# Fitting a helical minibinder to ribosomal protein bS6m

How does a helix cover a protein surface on which greasy and charged side chains lie side by side? Burying nonpolar groups is generally favorable, but taking water away from a charge has a price. That is the problem posed by the strands and loops of our target, small ribosomal subunit protein bS6m from Pezizomycotina.

Here is the target: MLYEMIGVVRPGRLSEVKEIAKTAGRIVLEQNGVVRGVSNWGTFLLPKATKKLQSTHHYGHHFIMRFDASARTQHSLRKTMSLDPRLIRYSIVKMGTKFEEIKDIPGKAEFR

Our 82-residue minibinder starts as: HFSEEEVERMLSIVRLAMRMFRAREERGELGEDAEDLAQLAADIAYHASGGDMRVYEELQELSKRDPAAVFEEAERIVKRAQ

Structure prediction before any mutation:
């Protein structure tokens, strides 16, 4: 099944974004999934002080990962992402099983 | 004002969040996640507006009534930021 993930990471260190993306990708690959792409979309101003684990954030670093995995693998990924204090927020959505529904979705692994 | 590259990245996020919202909607999996995806788009529109809290609050109100419309409005705001 094809999934899309958007992650929002606390600002400060690009290495943290890379580490989180690598962890997400490893979970997929270790369970026989495929990582189609990872995109770094950059840091954007957030409208509210976003609190997670007593932290307040005015900016968030956004990245996207496209991947193919089982529902079981996606569940494991959610559990790990939910426990990471560096990740302000994330969403993972099943996008479909048909090739034609997904063929024009952009994706590229870029960390600059 | 934002460069063409910055606007393109913001549009890509808004459009991705919209596609994710539509995918859940088509499967009848509506719930709290629908508002979360609309919030991602509203956050980008807030950034594109230069941190205008009125823009954000209007999108929050719209999200309660019609979350799907938030994506269209966010796209318009982002396009104007160029």
């Amino acid at each position: 099944m094809l999934y899309e993930m958007i992650g929002v990471v606390r600002p400060g260190r690009l290495s943290e974004v890379k580490e989180i993306a690598k962890t997400a990708g490893r979970i997929v690959l270790e369970q026989n999934g495929v990582v189609r792409g990872v995109s770094n979309w950059g840091t954007f101003l957030l409208p509210k002080a976003t609190k997670k684990l007593q932290s307040t954030h005015h900016y968030g670093h956004h990245f996207i990962m496209r991947f193919d995995a089982s529902a079981r693998t996606q569940h494991s990924l959610r559990k790990t992402m939910s426990l990471d204090p560096r990740l302000i927020r994330y969403s993972i959505v099943k996008m479909g099983t048909k090739f034609e529904e997904i063929k024009d979705i952009p994706g590229k692994a870029e960390f600059r | 004002h934002f460069s063409e590259e910055e606007v393109e990245r913001m549009l890509s996020i808004v459009r991705l969040a919209m596609r994710m919202f539509r995918a859940r909607e088509e499967r009848g999996e509506l719930g709290e996640d629908a508002e979360d995806l609309a919030q991602l788009a509203a956050d980008i529109a807030y950034h594109a507006s230069g941190g205008d809290m009125r823009v954000y609050e209007e999108l929050q109100e719209l999200s309660k009534r019609d979350p799907a419309a938030v994506f269209e409005e966010a796209e318009r705001i982002v396009k104007r930021a160029q």

Every structure and every shift in binding here comes from computation, not experiment. Each trial mutates the current lead, meaning the best binder so far, and is judged against it.

## Trial 1: I13→V/R24→L

With I13→V/R24→L, computed binding goes up sharply. In binder helix 1, valine keeps isoleucine's contact with target W41 but lets go of F44. Leucine rests on target V93 as arginine did, without placing a positive charge beside target R78, which now pairs with binder D33. Relief of repulsion is a plausible cause, though the two mutations are not tested separately. Both carry forward.

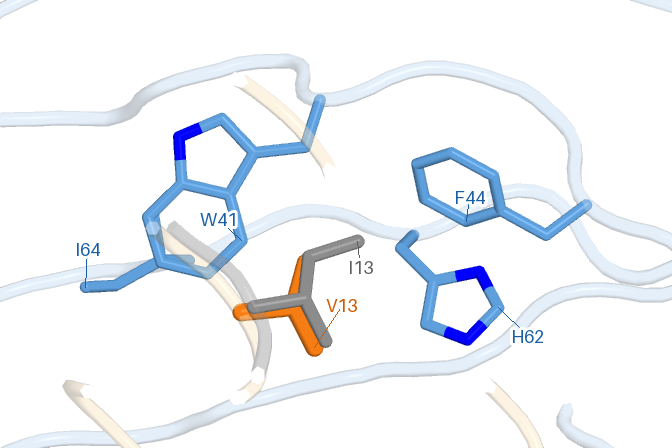
I13→V beside target W41, F44, H62 and I64, with the old side chain gray, the new one orange and target residues blue. Each close-up shows one of several predicted models, with close polar atoms joined by dashes; the description keeps to bonds found in a majority of the models.

## Trial 2: D36→Q/L40→I

D36→Q/L40→I is predicted to strengthen binding. In helix 2, position 36 gives up a salt bridge to target K52 and only grazes R89, Y90 and S91. Isoleucine keeps leucine's contact with target I6 and adds V8, while binder D33 gains hydrogen bonds to target S91 and the I92 backbone. A closer fit against the strands may outweigh the lost bridge. This variant becomes the current lead.

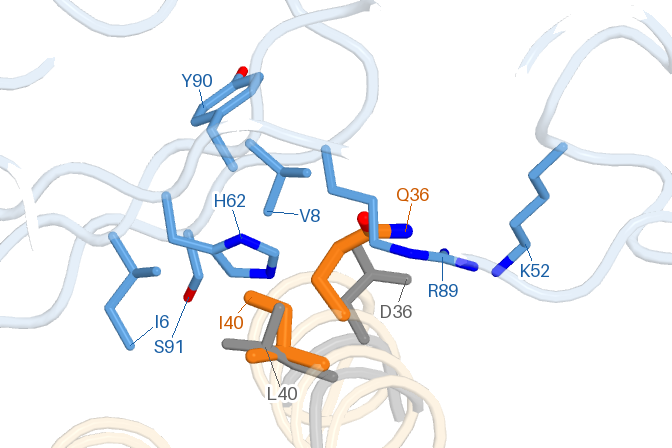
D36→Q/L40→I with target I6, V8, K52 and R89 through S91.

## Trial 3: Q39→W/Y46→V

Q39→W/Y46→V is predicted to be deleterious. Tryptophan simply takes over glutamine's contact with target R89. Farther along helix 2, tyrosine lies across target loop residues L45, L46 and P47, whereas valine reaches only P47. Reduced coverage of the loop is a likely cost, and the current lead stands.

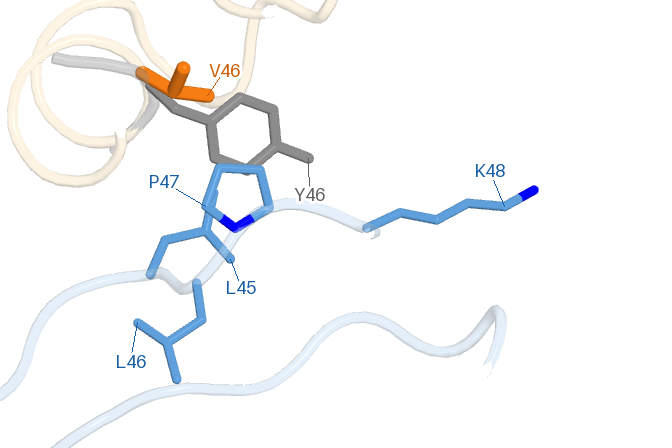
Y46→V beside target L45, L46, P47 and K48.

## Trial 4: M20→K/H47→W

Computed binding drops steeply with M20→K/H47→W. In helix 1, lysine forms a salt bridge with target E4 but loses methionine's contacts with I6 and S91. In helix 2, tryptophan retains target F44 and L45 and reaches Y59, yet lacks histidine's hydrogen bond to the L45 backbone. Either loss could matter, and neither mutation is kept.

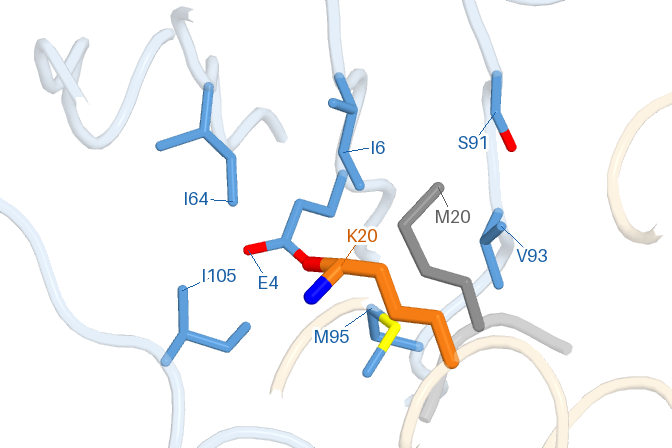
M20→K among target E4, I6, S91, V93 and M95.

## Trial 5: M10→F/D33→Q

M10→F/D33→Q is predicted to weaken binding. Phenylalanine in helix 1 meets target F44, as methionine does. Glutamine in helix 2 preserves hydrogen bonding to target S91 and I92, but replaces aspartate's salt bridge to R78 with a hydrogen bond. This suggests that the negative charge itself is useful. We set the pair aside.

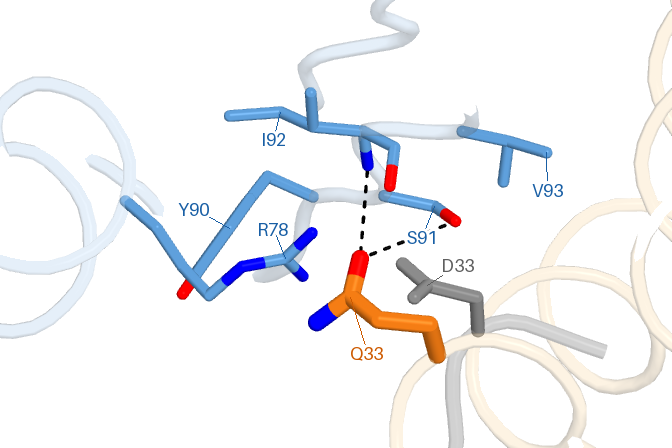
D33→Q with target R78, S91 and I92.

## Trial 6: I44→Y/Y46→F

For I44→Y/Y46→F, computed binding goes down. Both helix 2 positions keep their target partners: F44 and H62 for position 44, and L45 through P47 for position 46. Elsewhere, binder L16 leaves target W41 and binder D43 leaves target P47, but other contacts form, so no clear explanation emerges. The current lead is unchanged.

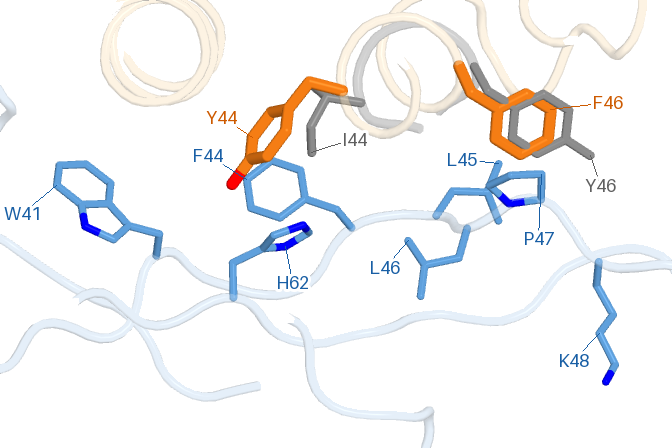
I44→Y/Y46→F against target F44 through P47 and H62.

## Trial 7: E8→K/R27→K

E8→K/R27→K is predicted to be neutral. In helix 1, position 8 loses its contact with target P106. Lysine at 27 preserves arginine's hydrogen bond to the backbone of target K94, though it no longer nestles against that residue. The lost packing seems to matter little, and the variant is not adopted.

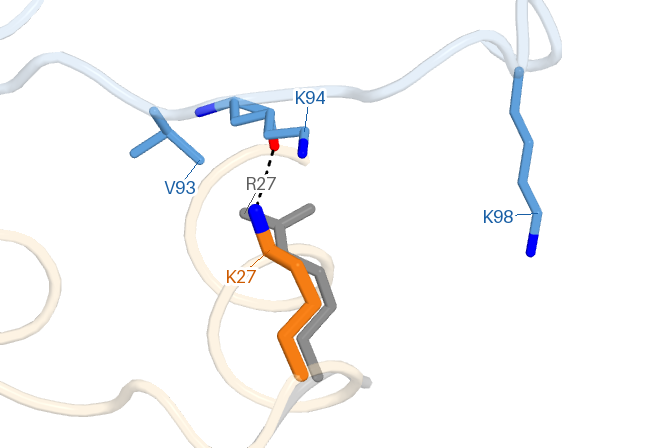
R27→K near target V93, K94 and K98.

## Trial 8: L16→T/G51→T

L16→T/G51→T is predicted to be beneficial. Leucine in helix 1 touches target E4, I6, W41, I64 and I105; threonine keeps only W41, but binder R9 and S12 gain hydrogen bonds to that tryptophan. In the loop after helix 2, threonine settles against target L45, which glycine hardly reaches. The smaller residue at 16 may let the helix seat better, or the added loop packing may be responsible. Both mutations join the current lead.

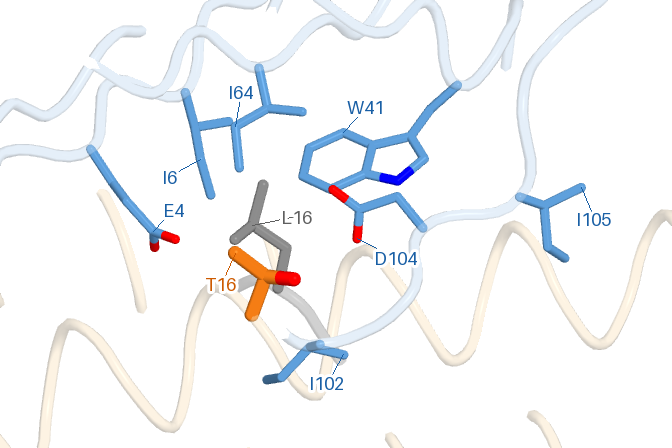
L16→T among target E4, I6, W41, I64 and I105.

## Trial 9: E8→D/R19→N

Computed binding is essentially unchanged by E8→D/R19→N. Neither acid at position 8 has a lasting partner on the target. Arginine at 19 skims target M95, E100 and I102, and asparagine skims only M95. These helix 1 positions appear peripheral, and we keep the current lead.

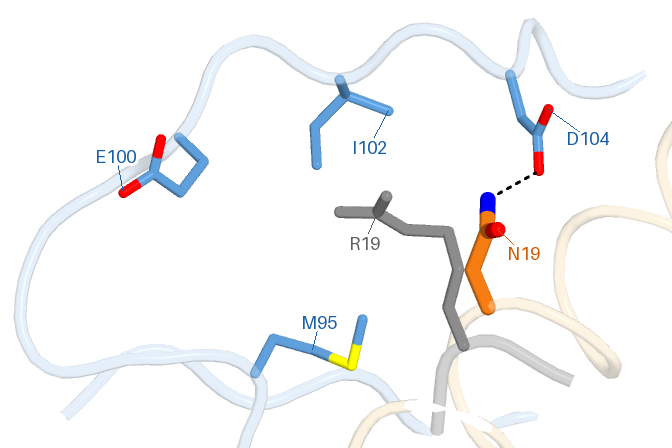
R19→N near target M95, E100, I102 and D104.

## Trial 10: E8→N/A17→R

E8→N/A17→R is predicted to be strongly deleterious. The variant cannot be placed reliably on the target, so its contacts are unknown. Position 8 has tolerated other substitutions, which casts suspicion on 17. Alanine there only brushes target I6, and a long, charged arginine may not fit that part of helix 1. The pair is dropped.

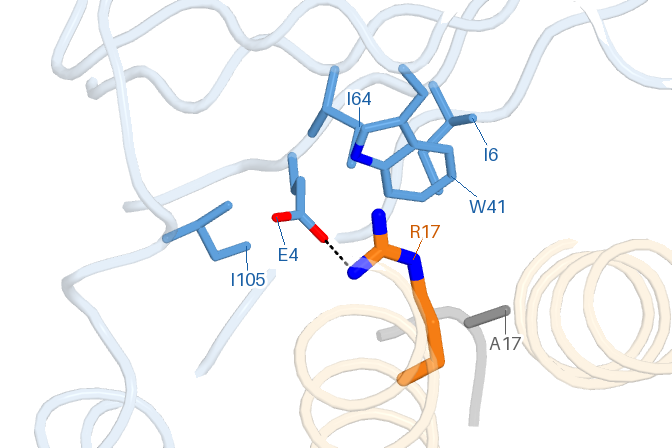
A17→R with target E4, I6, W41, I64 and I105.

## Trial 11: Q39→R/D43→L

Q39→R/D43→L is predicted to weaken binding greatly. Leucine maintains aspartate's packing against target L46 and P47 but cannot form its salt bridge to R89. Arginine at 39 meets that same R89, bringing a positive charge where glutamine is neutral. Helix 2 thus appears to trade attraction for repulsion, and neither mutation is retained.

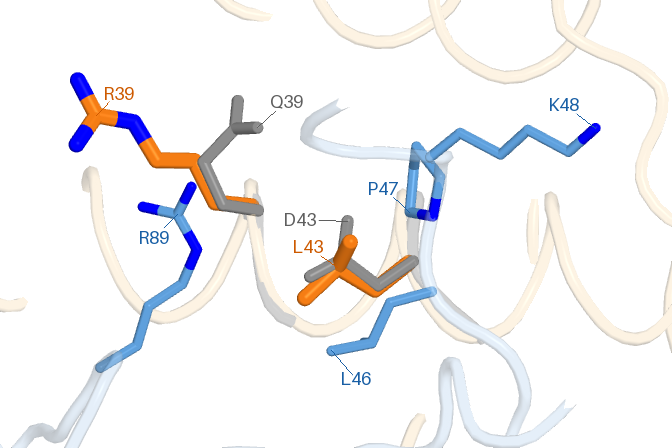
Q39→R/D43→L beside target L46, P47, K48 and R89.

## Trial 12: D43→Y/T51→W

With D43→Y/T51→W, computed binding falls a long way. Tyrosine still lies against target L46 and P47 and hydrogen-bonds to R89, but the salt bridge is gone. Tryptophan touches target L45 as threonine does, while binder S12 loses its hydrogen bond to target W41. A neutral group may be a poor substitute for the acid at 43, although bulk at 51 could also hurt. The current lead holds.

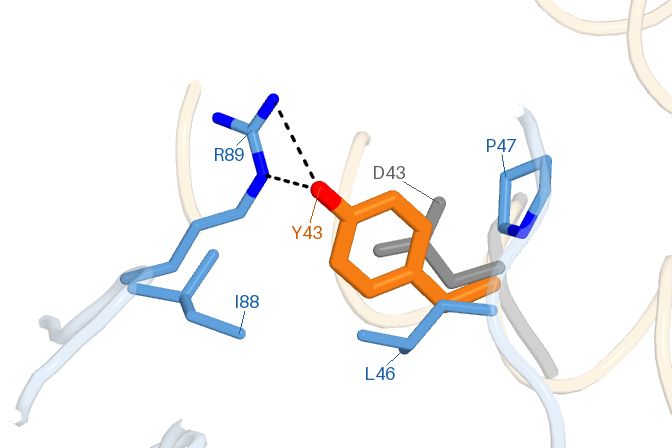
D43→Y with target L46, P47, I88 and R89.

## Trial 13: Y46→M/H47→W

Y46→M/H47→W is predicted to be highly deleterious. Methionine keeps target P47 but gives up tyrosine's contacts with L45 and L46. Tryptophan again covers target F44 and L45 without histidine's backbone hydrogen bond. Both mutations plausibly loosen the grip of helix 2 on this stretch of the target, and both are discarded.

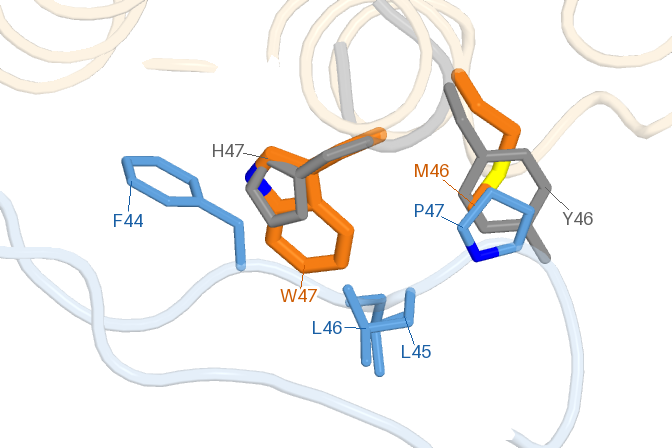
Y46→M/H47→W against target F44, L45, L46 and P47.

## Trial 14: M20→K/D43→A

Computed binding goes down markedly for M20→K/D43→A. No trustworthy bound arrangement emerges, so we can reason only from what is removed. Binder M20 spans target E4, I6, S91, V93 and M95, and binder D43 pairs with target R89. Disturbing both patches may be more than the interface can absorb. We stay with the current lead.

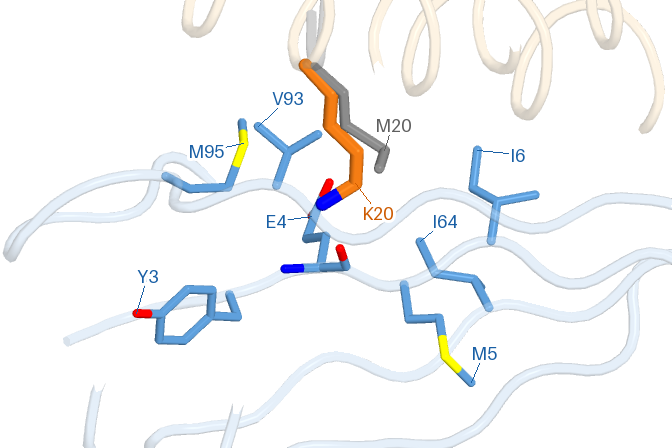
M20→K, superimposed on the current lead's pose, with target E4, I6, V93 and M95.

## Trial 15: T16→E/L24→W

T16→E/L24→W is predicted to weaken binding. Glutamate keeps threonine's contact with target W41, adds I64 and forms a salt bridge with R66, but it also approaches the acidic E4. Tryptophan replaces leucine on target V93. Hydrogen bonds from binder S12 to target W41 and from the binder D33 backbone to target S91 disappear. Repulsion or crowding along helix 1 may be at work, and the pair is not kept.

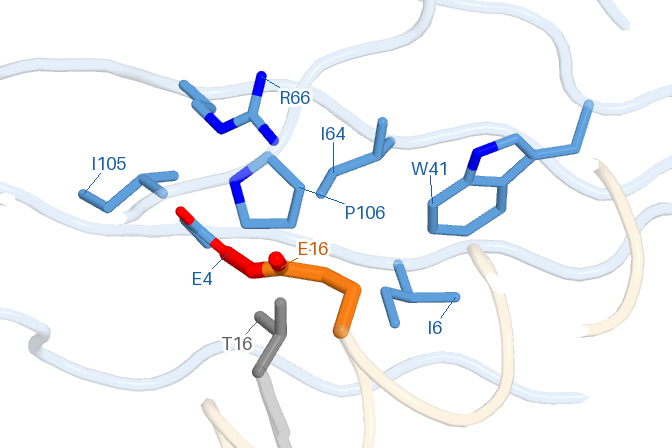
T16→E among target E4, W41, I64 and R66.

## Trial 16: I40→R/T51→G

I40→R/T51→G sends computed binding far down. Isoleucine sits against target I6 and R89; arginine abandons that packing and brings a like charge close to R89. Glycine largely releases target L45. The binder shifts, and its D33 loses the salt bridge to target R78. A misplaced charge probably contributes, though the loop mutation may share the blame. Neither carries forward.

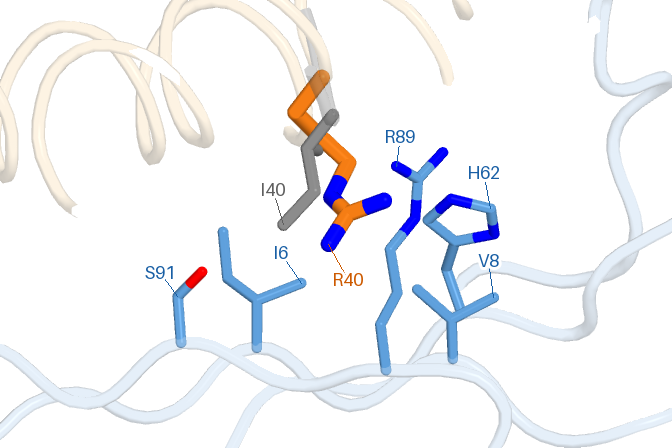
I40→R with target I6, V8, H62, R89 and S91.

## Trial 17: Q39→E/Q60→R

Q39→E/Q60→R is predicted to be neutral. Glutamate keeps glutamine's packing against target R89 and adds a salt bridge, while position 60, in helix 3, has no persistent target contact in either form. Since binder D43 already pairs with that arginine, another acid may have little to offer. The current lead remains.

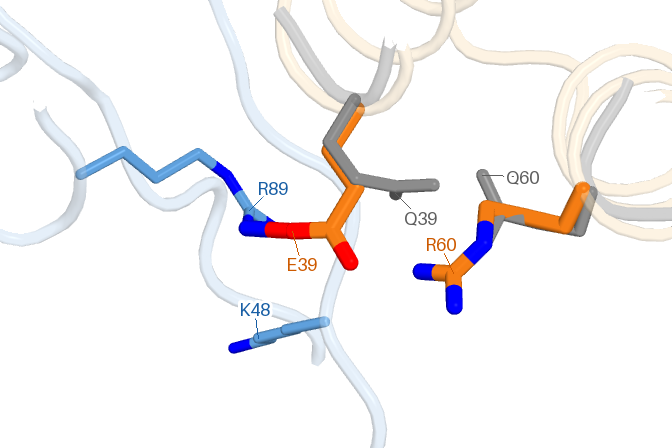
Q39→E/Q60→R with target K48 and R89.

## The overall best

The best design in the series is the one from trial 8, carrying I13→V/L16→T/R24→L/D36→Q/L40→I/G51→T. It is predicted to bind far more strongly than the start, with a confidently modelled interface.

Its sequence is: HFSEEEVERMLSVVRTAMRMFRALEERGELGEDAEQLAQIAADIAYHASGTDMRVYEELQELSKRDPAAVFEEAERIVKRAQ

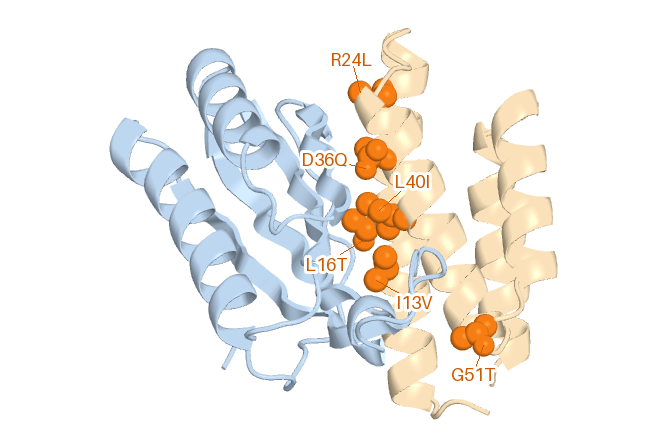
The whole final complex, with the target pale blue, the binder pale orange and side chains that differ from the start as orange spheres.

## What this target wants

Because the mutations come in pairs, preferences at single positions are inferences. Over the target's strands, the predictions favor medium-sized nonpolar side chains: binder M20 across target I6, V93 and M95, binder L24 on target V93, and binder I40 on target I6. Around target W41, they favor the binder's compact V13 and T16, supported by hydrogen bonds from its R9 and S12, with a small residue at 17.

They also favor acids opposite the target's arginines, with binder D33 facing target R78 and binder D43 facing target R89. Along target F44 through P47, the preferred binder residues are I44 and T51 for packing, Y46 for broad aromatic coverage, and H47 for its hydrogen bond to the target backbone. Binder positions 8, 19 and 60 appear tolerant.

For predicted binding, avoid positive charge at binder positions 17, 20, 24, 39 and 40, loss of the acids at 33 and 43, a smaller side chain at 46, and tryptophan at 47.